# Reading a minibinder's interface, swap by swap

Our starting design is a 91-residue helical minibinder, sitting against a nuclear transport factor 2 family protein from Vulcaniibacterium thermophilum.

Here is the binder: MSKLEKEVEKFVKKNFPELRKQVKKGGKALNKAYRKFVKALLKLAVKYNASELEVYRVGEKYYKKISGGNGFIFAFLNLAHLYEDEKERSK

And here is the target: MEADAWSLEQALWTGGVETYERTLAPRALTVVPAERGLLDRAATMDAIRSAPRWSRVEMLERRDMRPRADIIVLAYRAEATREDGDAYRAWCSSVYVRERDGWRLALHQQTPLPKP

Here is the predicted structure of the unmutated complex.
Amino acid sequence: MEADAWSLEQALWTGGVETYERTLAPRALTVVPAERGLLDRAATMDAIRSAPRWSRVEMLERRDMRPRADIIVLAYRAEATREDGDAYRAWCSSVYVRERDGWRLALHQQTPLPKP
Amino acid sequence: MSKLEKEVEKFVKKNFPELRKQVKKGGKALNKAYRKFVKALLKLAVKYNASELEVYRVGEKYYKKISGGNGFIFAFLNLAHLYEDEKERSK
Repeated sequence: MEADAWSLEQALWTGGVETYERTLAPRALTVVPAERGLLDRAATMDAIRSAPRWSRVEMLERRDMRPRADIIVLAYRAEATREDGDAYRAWCSSVYVRERDGWRLALHQQTPLPKP
Repeated sequence: MSKLEKEVEKFVKKNFPELRKQVKKGGKALNKAYRKFVKALLKLAVKYNASELEVYRVGEKYYKKISGGNGFIFAFLNLAHLYEDEKERSK
């Protein structure tokens, strides 16, 4: 059974290099609020190799829409934690495109939220 | 070189074998090494009243030395909150 876009999105928060390798589209872009925060696929893969991963994420206030049959847009609020107690909140958006073997992440962007 | 950077360099030199080993293991070990590094970075940042930009710059530079990679770019997502928390803890 083919994984849907929401399941793929969930896995990316906790997953590492293998998860990103199979989920990123060939020209995937990642946008983060950093000085050099526009990453192409190669830069995203390079960064993930040495990044700490989240142990848990909740995806709340979910919305999705398909502007075309082969494109799905996700929007949600992420609330992520690590086992060490670090917590993080952000509004997130993702665009997945349909390829032969399933959905692939084309764009992901996070807008960090202040502490509650 | 800023005071923050000099002290972070000392910390990294002292702890390099263990931090590098843990990062190379990945997974939970990498997360623990990252947290140890960030805690040290933020405590020193409060001590020397560093700007958020300086904290990010020094953090990125020295985490790249430990890890061989650019994973610290994702730290910017919540680093400001962690730095504010550390400032409050120091009052």

The binder's fourth helix lays Ile73, Phe74 and Leu77 across a hydrophobic patch that includes target Val32, Pro33 and Leu39. Its second helix rests on target Pro52. Every structure and binding effect we discuss comes from computational prediction, not laboratory measurement. We compare each mutant with the baseline, the best design so far.

## Asn31Leu, Leu77Phe and Leu82Ile

This mutant is predicted to bind less avidly than the baseline. Leucine at 31 cannot make asparagine's hydrogen bond to the backbone of target Arg53, and the bulkier Phe77 loses target Val32. Either loss may matter, while position 82 makes little contact before or after.

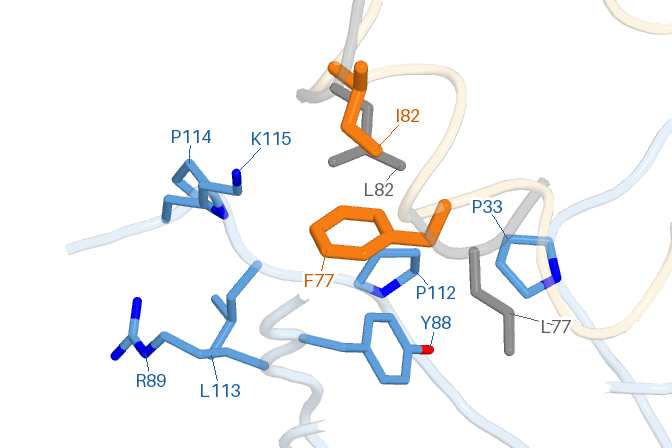
Leu77Phe and Leu82Ile, with old side chains gray, new ones orange, and target residues, including Pro33, Tyr88 and Lys115, blue. These views use one predicted model apiece and draw its polar contacts as dashes; the description keeps to bonds found in a majority of the models.

## Leu30Val and Phe76Trp

With these swaps, the modelled association seems to deteriorate. The shorter Val30 trades target Ser50 for Ala51 while keeping Pro52. Trp76 meets the same target pair as phenylalanine, Pro33 and Ala34, so its extra bulk finds no new partner.

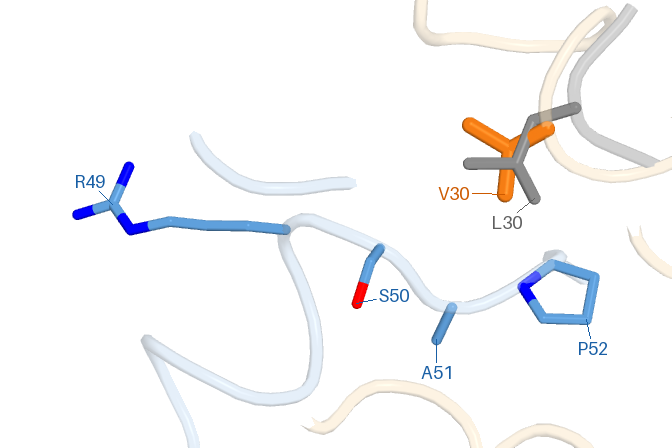
Leu30Val beside target Ser50, Ala51 and Pro52.

## Arg35Ala and Phe74Ile

This pair is a predicted improvement, and we carry both forward. Ile74 gives up target Leu39 but keeps Val32, Ala47, Ile48 and Ala51, a nonpolar cluster that may suit a compact branched chain. Ala35 still touches target Asp84, although arginine's salt bridge to Asp86 goes. Meanwhile, binder Ala75 and Asn78 gain hydrogen bonds to target Arg82 and Ala87, suggesting that the helix settles differently.

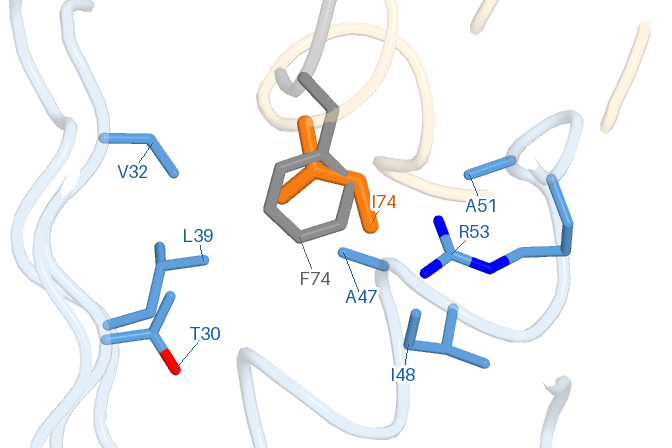
Phe74Ile among target Val32, Leu39, Ala47, Ile48 and Ala51.

## Ser67Thr, Ala75Ile and Leu77Val

We expect this mutant to bind far less avidly than the baseline. Thr67 sits more firmly on target Ser50, Ile75 keeps target Pro52 but loses the backbone hydrogen bond to Arg82, and Val77 keeps leucine's partners. All three newcomers branch close to the backbone, which helices tolerate poorly, and that may contribute.

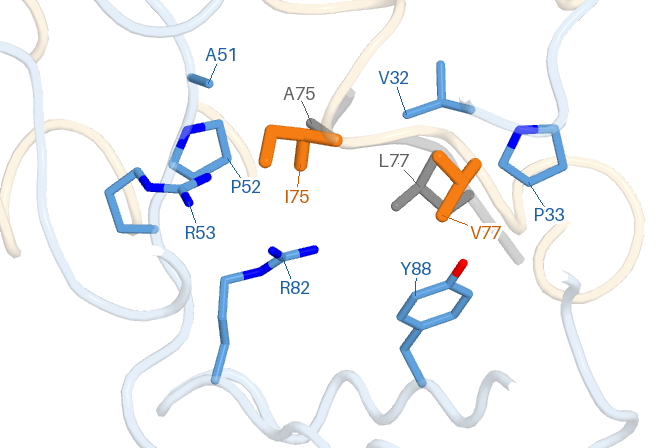
Leu77Val and Ala75Ile with target Pro33, Pro52, Arg82 and Tyr88.

## Ile74His and Asn78Asp

Here the computed association seems to weaken. Of isoleucine's target partners, the polar His74 retains only Ile48. Asp78 stays on target Tyr88 but loses the hydrogen bonds to Asp86 and the Ala87 backbone, plausibly because it lacks asparagine's donor group.

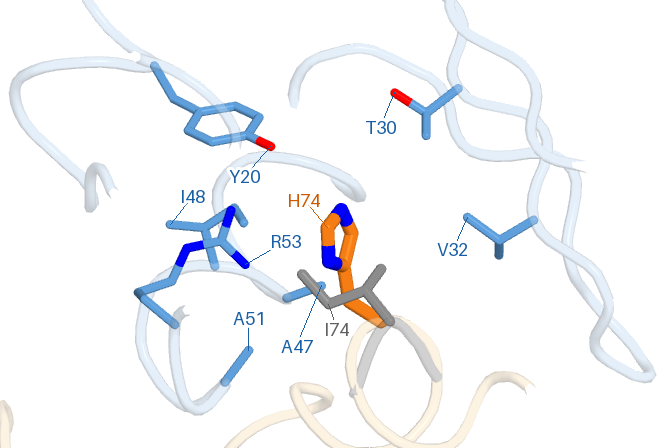
Ile74His among target Val32, Ala47, Ile48 and Ala51.

## Tyr34Lys and Leu82Met

The prediction is a large setback, with no reliable placement of the binder and so no new contacts to read. In the baseline, Tyr34 lies against target Pro52, while Leu82 only grazes target Asp86. Aromatic rings pack well on proline, so I suspect the lost ring.

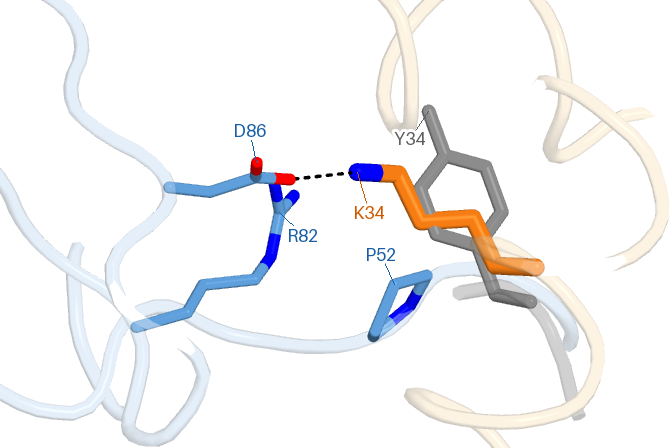
Tyr34Lys with target Pro52, Arg82 and Asp86.

## Gly69Arg, Asn78His and Leu82Ala

This mutant should, by prediction, bind less avidly than the baseline. Arg69, in a loop, gains a salt bridge to target Asp46 but approaches the positive Arg49, and binder Asn70 loses its hydrogen bond to target Ser50. His78 drops the bond to target Ala87, and Ala82 makes no lasting contact. The new bridge apparently cannot cover these costs.

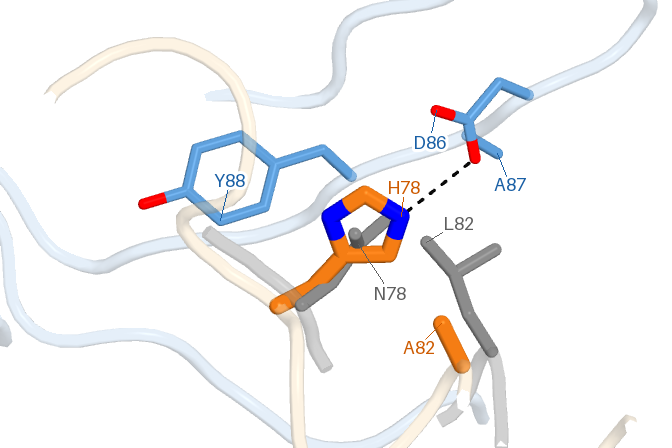
Asn78His and Leu82Ala beside target Asp86, Ala87 and Tyr88.

## Asn31Asp and Ala35Ile

With this pair, the predicted association seems to deteriorate. Asp31 loses both the packing on target Pro52 and the hydrogen bond to Arg53, and it sits near the target's negative Asp84, which probably repels it. Ile35 simply touches that aspartate, as alanine does.

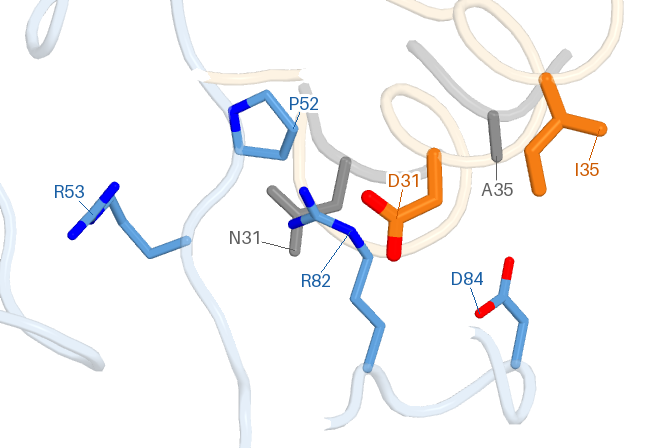
Asn31Asp and Ala35Ile near target Pro52, Arg53 and Asp84.

## Tyr34Phe and Ala35Arg

These swaps are likely a setback for modelled binding. Phe34 keeps target Pro52, and the restored Arg35 touches target Asp84 without recovering its salt bridge. The cost may be indirect: binder Asn31 loses its hydrogen bond, and Ile73 slips off target Ala34 and Arg36.

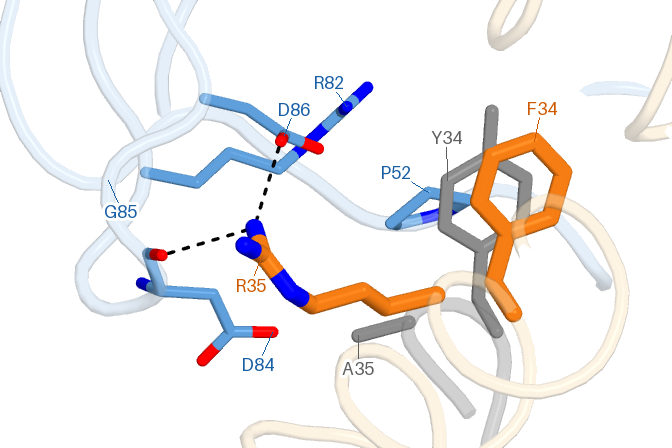
Tyr34Phe and Ala35Arg near target Pro52, Asp84 and Asp86.

## Tyr34Lys, Ile73Glu and Leu77Phe

This mutant is expected to bind far less avidly than the baseline. Again a design carrying Lys34 has no trustworthy bound arrangement. We cannot blame lysine alone, since Glu73 puts charge where isoleucine covers target Ala34, Arg36 and Leu39, and position 77 changes too.

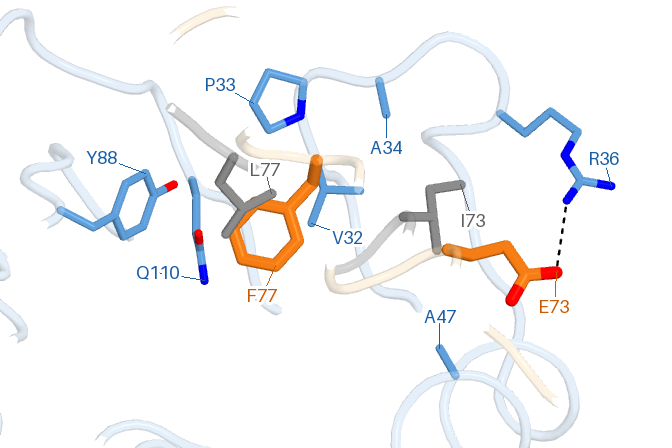
Leu77Phe and Ile73Glu with target Pro33, Ala34, Arg36 and Tyr88.

## Leu77Ile and Asn78Val

With these two, the computed association seems to deteriorate sharply. Ile77 still meets target Pro33 and Tyr88. Val78 touches target Asp86 and Tyr88 but cannot replace asparagine's hydrogen bonds, and binder Ala75 loses its bond to target Arg82. Packing appears a poor substitute for this polar network.

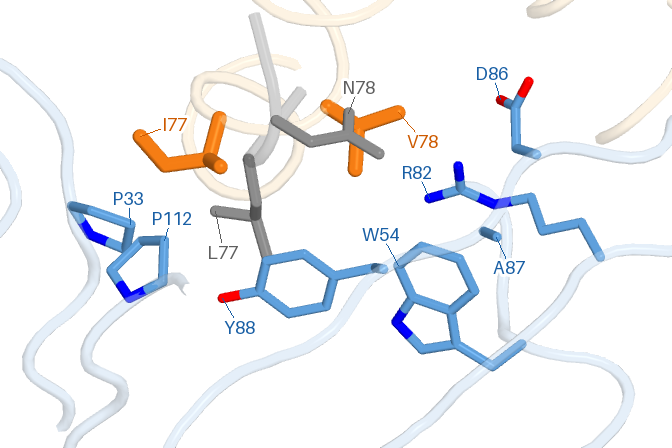
Leu77Ile and Asn78Val with target Pro33, Asp86, Ala87 and Tyr88.

## Ala75Lys and Asp85Asn

This pair is predicted to be a major setback. Lys75 brings positive charge beside target Arg82 and loses the backbone hydrogen bond to it. Neutral Asn85 gives up the salt bridge to target Lys115. Both plausibly worsen the match of charges.

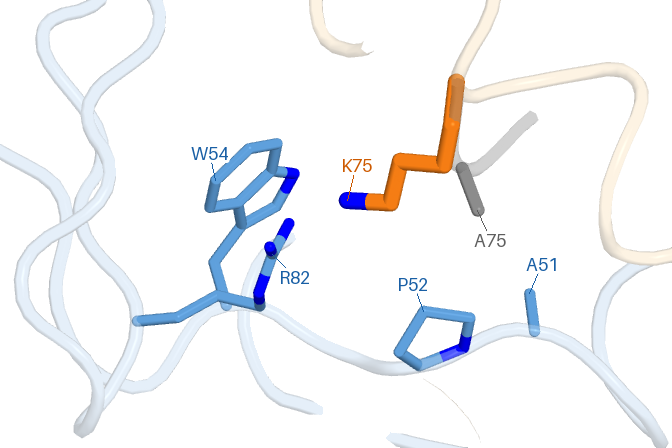
Ala75Lys near target Pro52 and Arg82.

## Phe72Tyr, His81Tyr and Asp85Glu

This mutant is predicted to bind more avidly than the baseline, so we keep all three swaps. Tyr81 loses histidine's hydrogen bond to the target backbone but extends its packing from target Pro114 and Lys115 to Ala87 and Pro116. Glu85 rests on target Lys115 without aspartate's salt bridge, and Tyr72 just brushes target Arg36. The broader ring at 81 is a plausible cause, though no mutant isolates it.

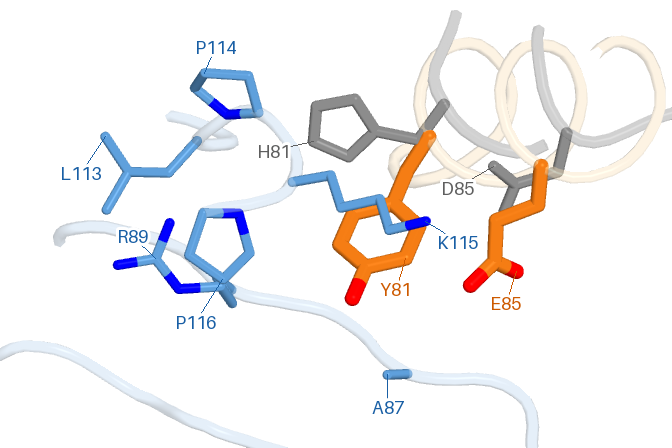
His81Tyr and Asp85Glu beside target Ala87, Pro114, Lys115 and Pro116.

## Ile73Met and Leu82Asn

With this pair, the modelled association seems to weaken. Where isoleucine packs against target Arg36 and Leu39, flexible Met73 only skims the surface. Asn82 gains a hydrogen bond to target Asp86, apparently too little to compensate.

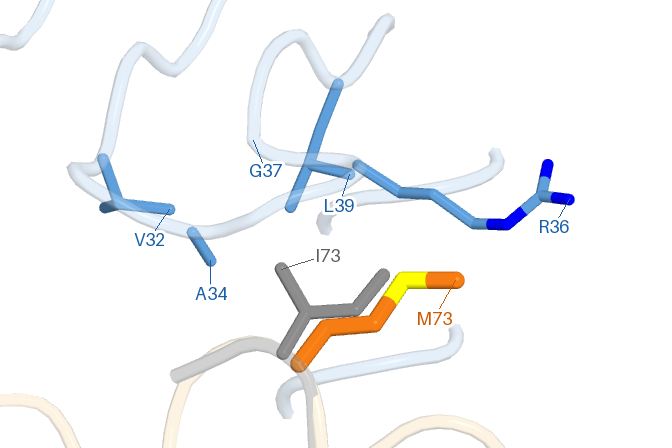
Ile73Met near target Val32, Ala34, Arg36 and Leu39.

## Glu60Lys and Leu82Asn

These swaps are likely an improvement in predicted binding, and both join the baseline. Asn82 replaces leucine's packing on target Asp86 with hydrogen bonds to Asp86 and Lys115. Lys60 only grazes target Glu35, though their opposite charges may help. Since Asn82 appears in both mutants, Met73 looks like the previous one's liability.

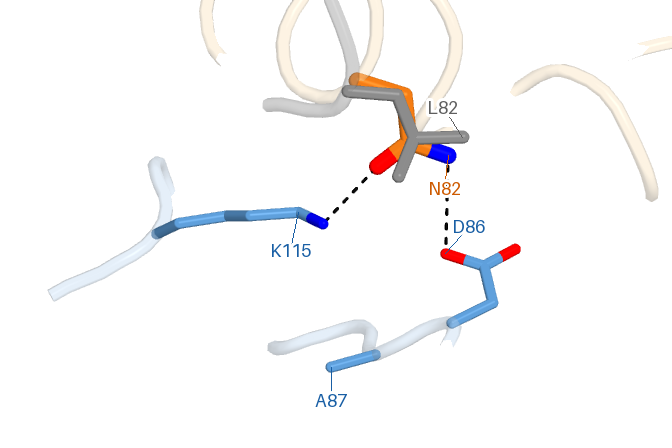
Leu82Asn with target Asp86, Ala87 and Lys115.

## Leu30Thr, Ser67Asn and Leu77Asn

We expect this mutant to bind far less avidly than the baseline. Thr30 loses target Ser50 and Ala51, and Asn77 loses target Val32 and Pro112. New hydrogen bonds, from Asn67 to target Ser50 and from Asn77 to target Gln110, seem unable to repay the lost hydrophobic packing.

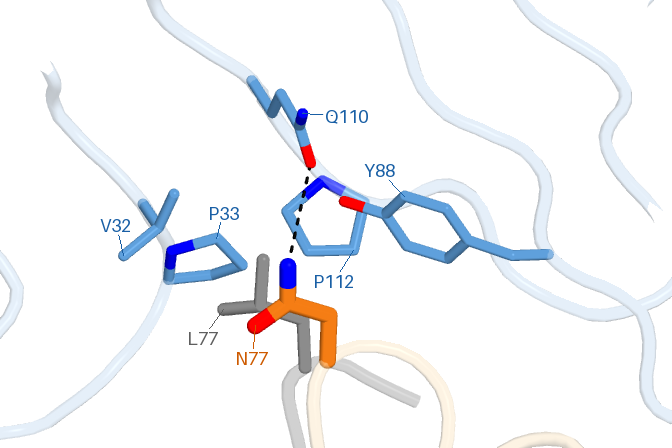
Leu77Asn among target Val32, Pro33, Tyr88, Gln110 and Pro112.

## What this target wants

Our best design carries Arg35Ala, Glu60Lys, Phe72Tyr, Phe74Ile, His81Tyr, Leu82Asn and Asp85Glu. It has a confidently modelled interface and is predicted to bind far better than the start.

Its sequence is: MSKLEKEVEKFVKKNFPELRKQVKKGGKALNKAYAKFVKALLKLAVKYNASELEVYRVGKKYYKKISGGNGYIIAFLNLAYNYEEEKERSK

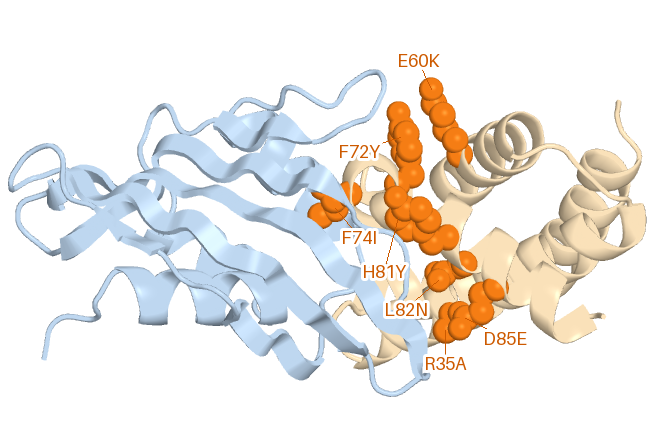
The final complex, with the target pale blue, the binder pale orange, and side chains that differ from the start as orange spheres.

Because swaps always come in groups, our lessons about single positions are inferences. The predictions favor an aliphatic center on the binder's fourth helix: Ile73 on target Leu39, Ile74 on target Ala47, Ile48 and Ala51, and Leu77 among target Val32, Pro33, Tyr88 and Pro112. Around target Pro52, they favor the binder's Leu30, aromatic Tyr34, small Ala75 and hydrogen-bonding Asn31.

Farther along the fourth helix, they favor neutral amides at 78 and 82 for target Asp86, a broad ring at 81 along target Pro112 to Lys115, and an acid at 85, which forms a salt bridge to target Lys115 in the final model. They disfavor polar replacements in the hydrophobic center, lysine at 34, charges matching target Arg82 or Asp84 close by, and every tested combination that replaces binder Leu77 or Asn78.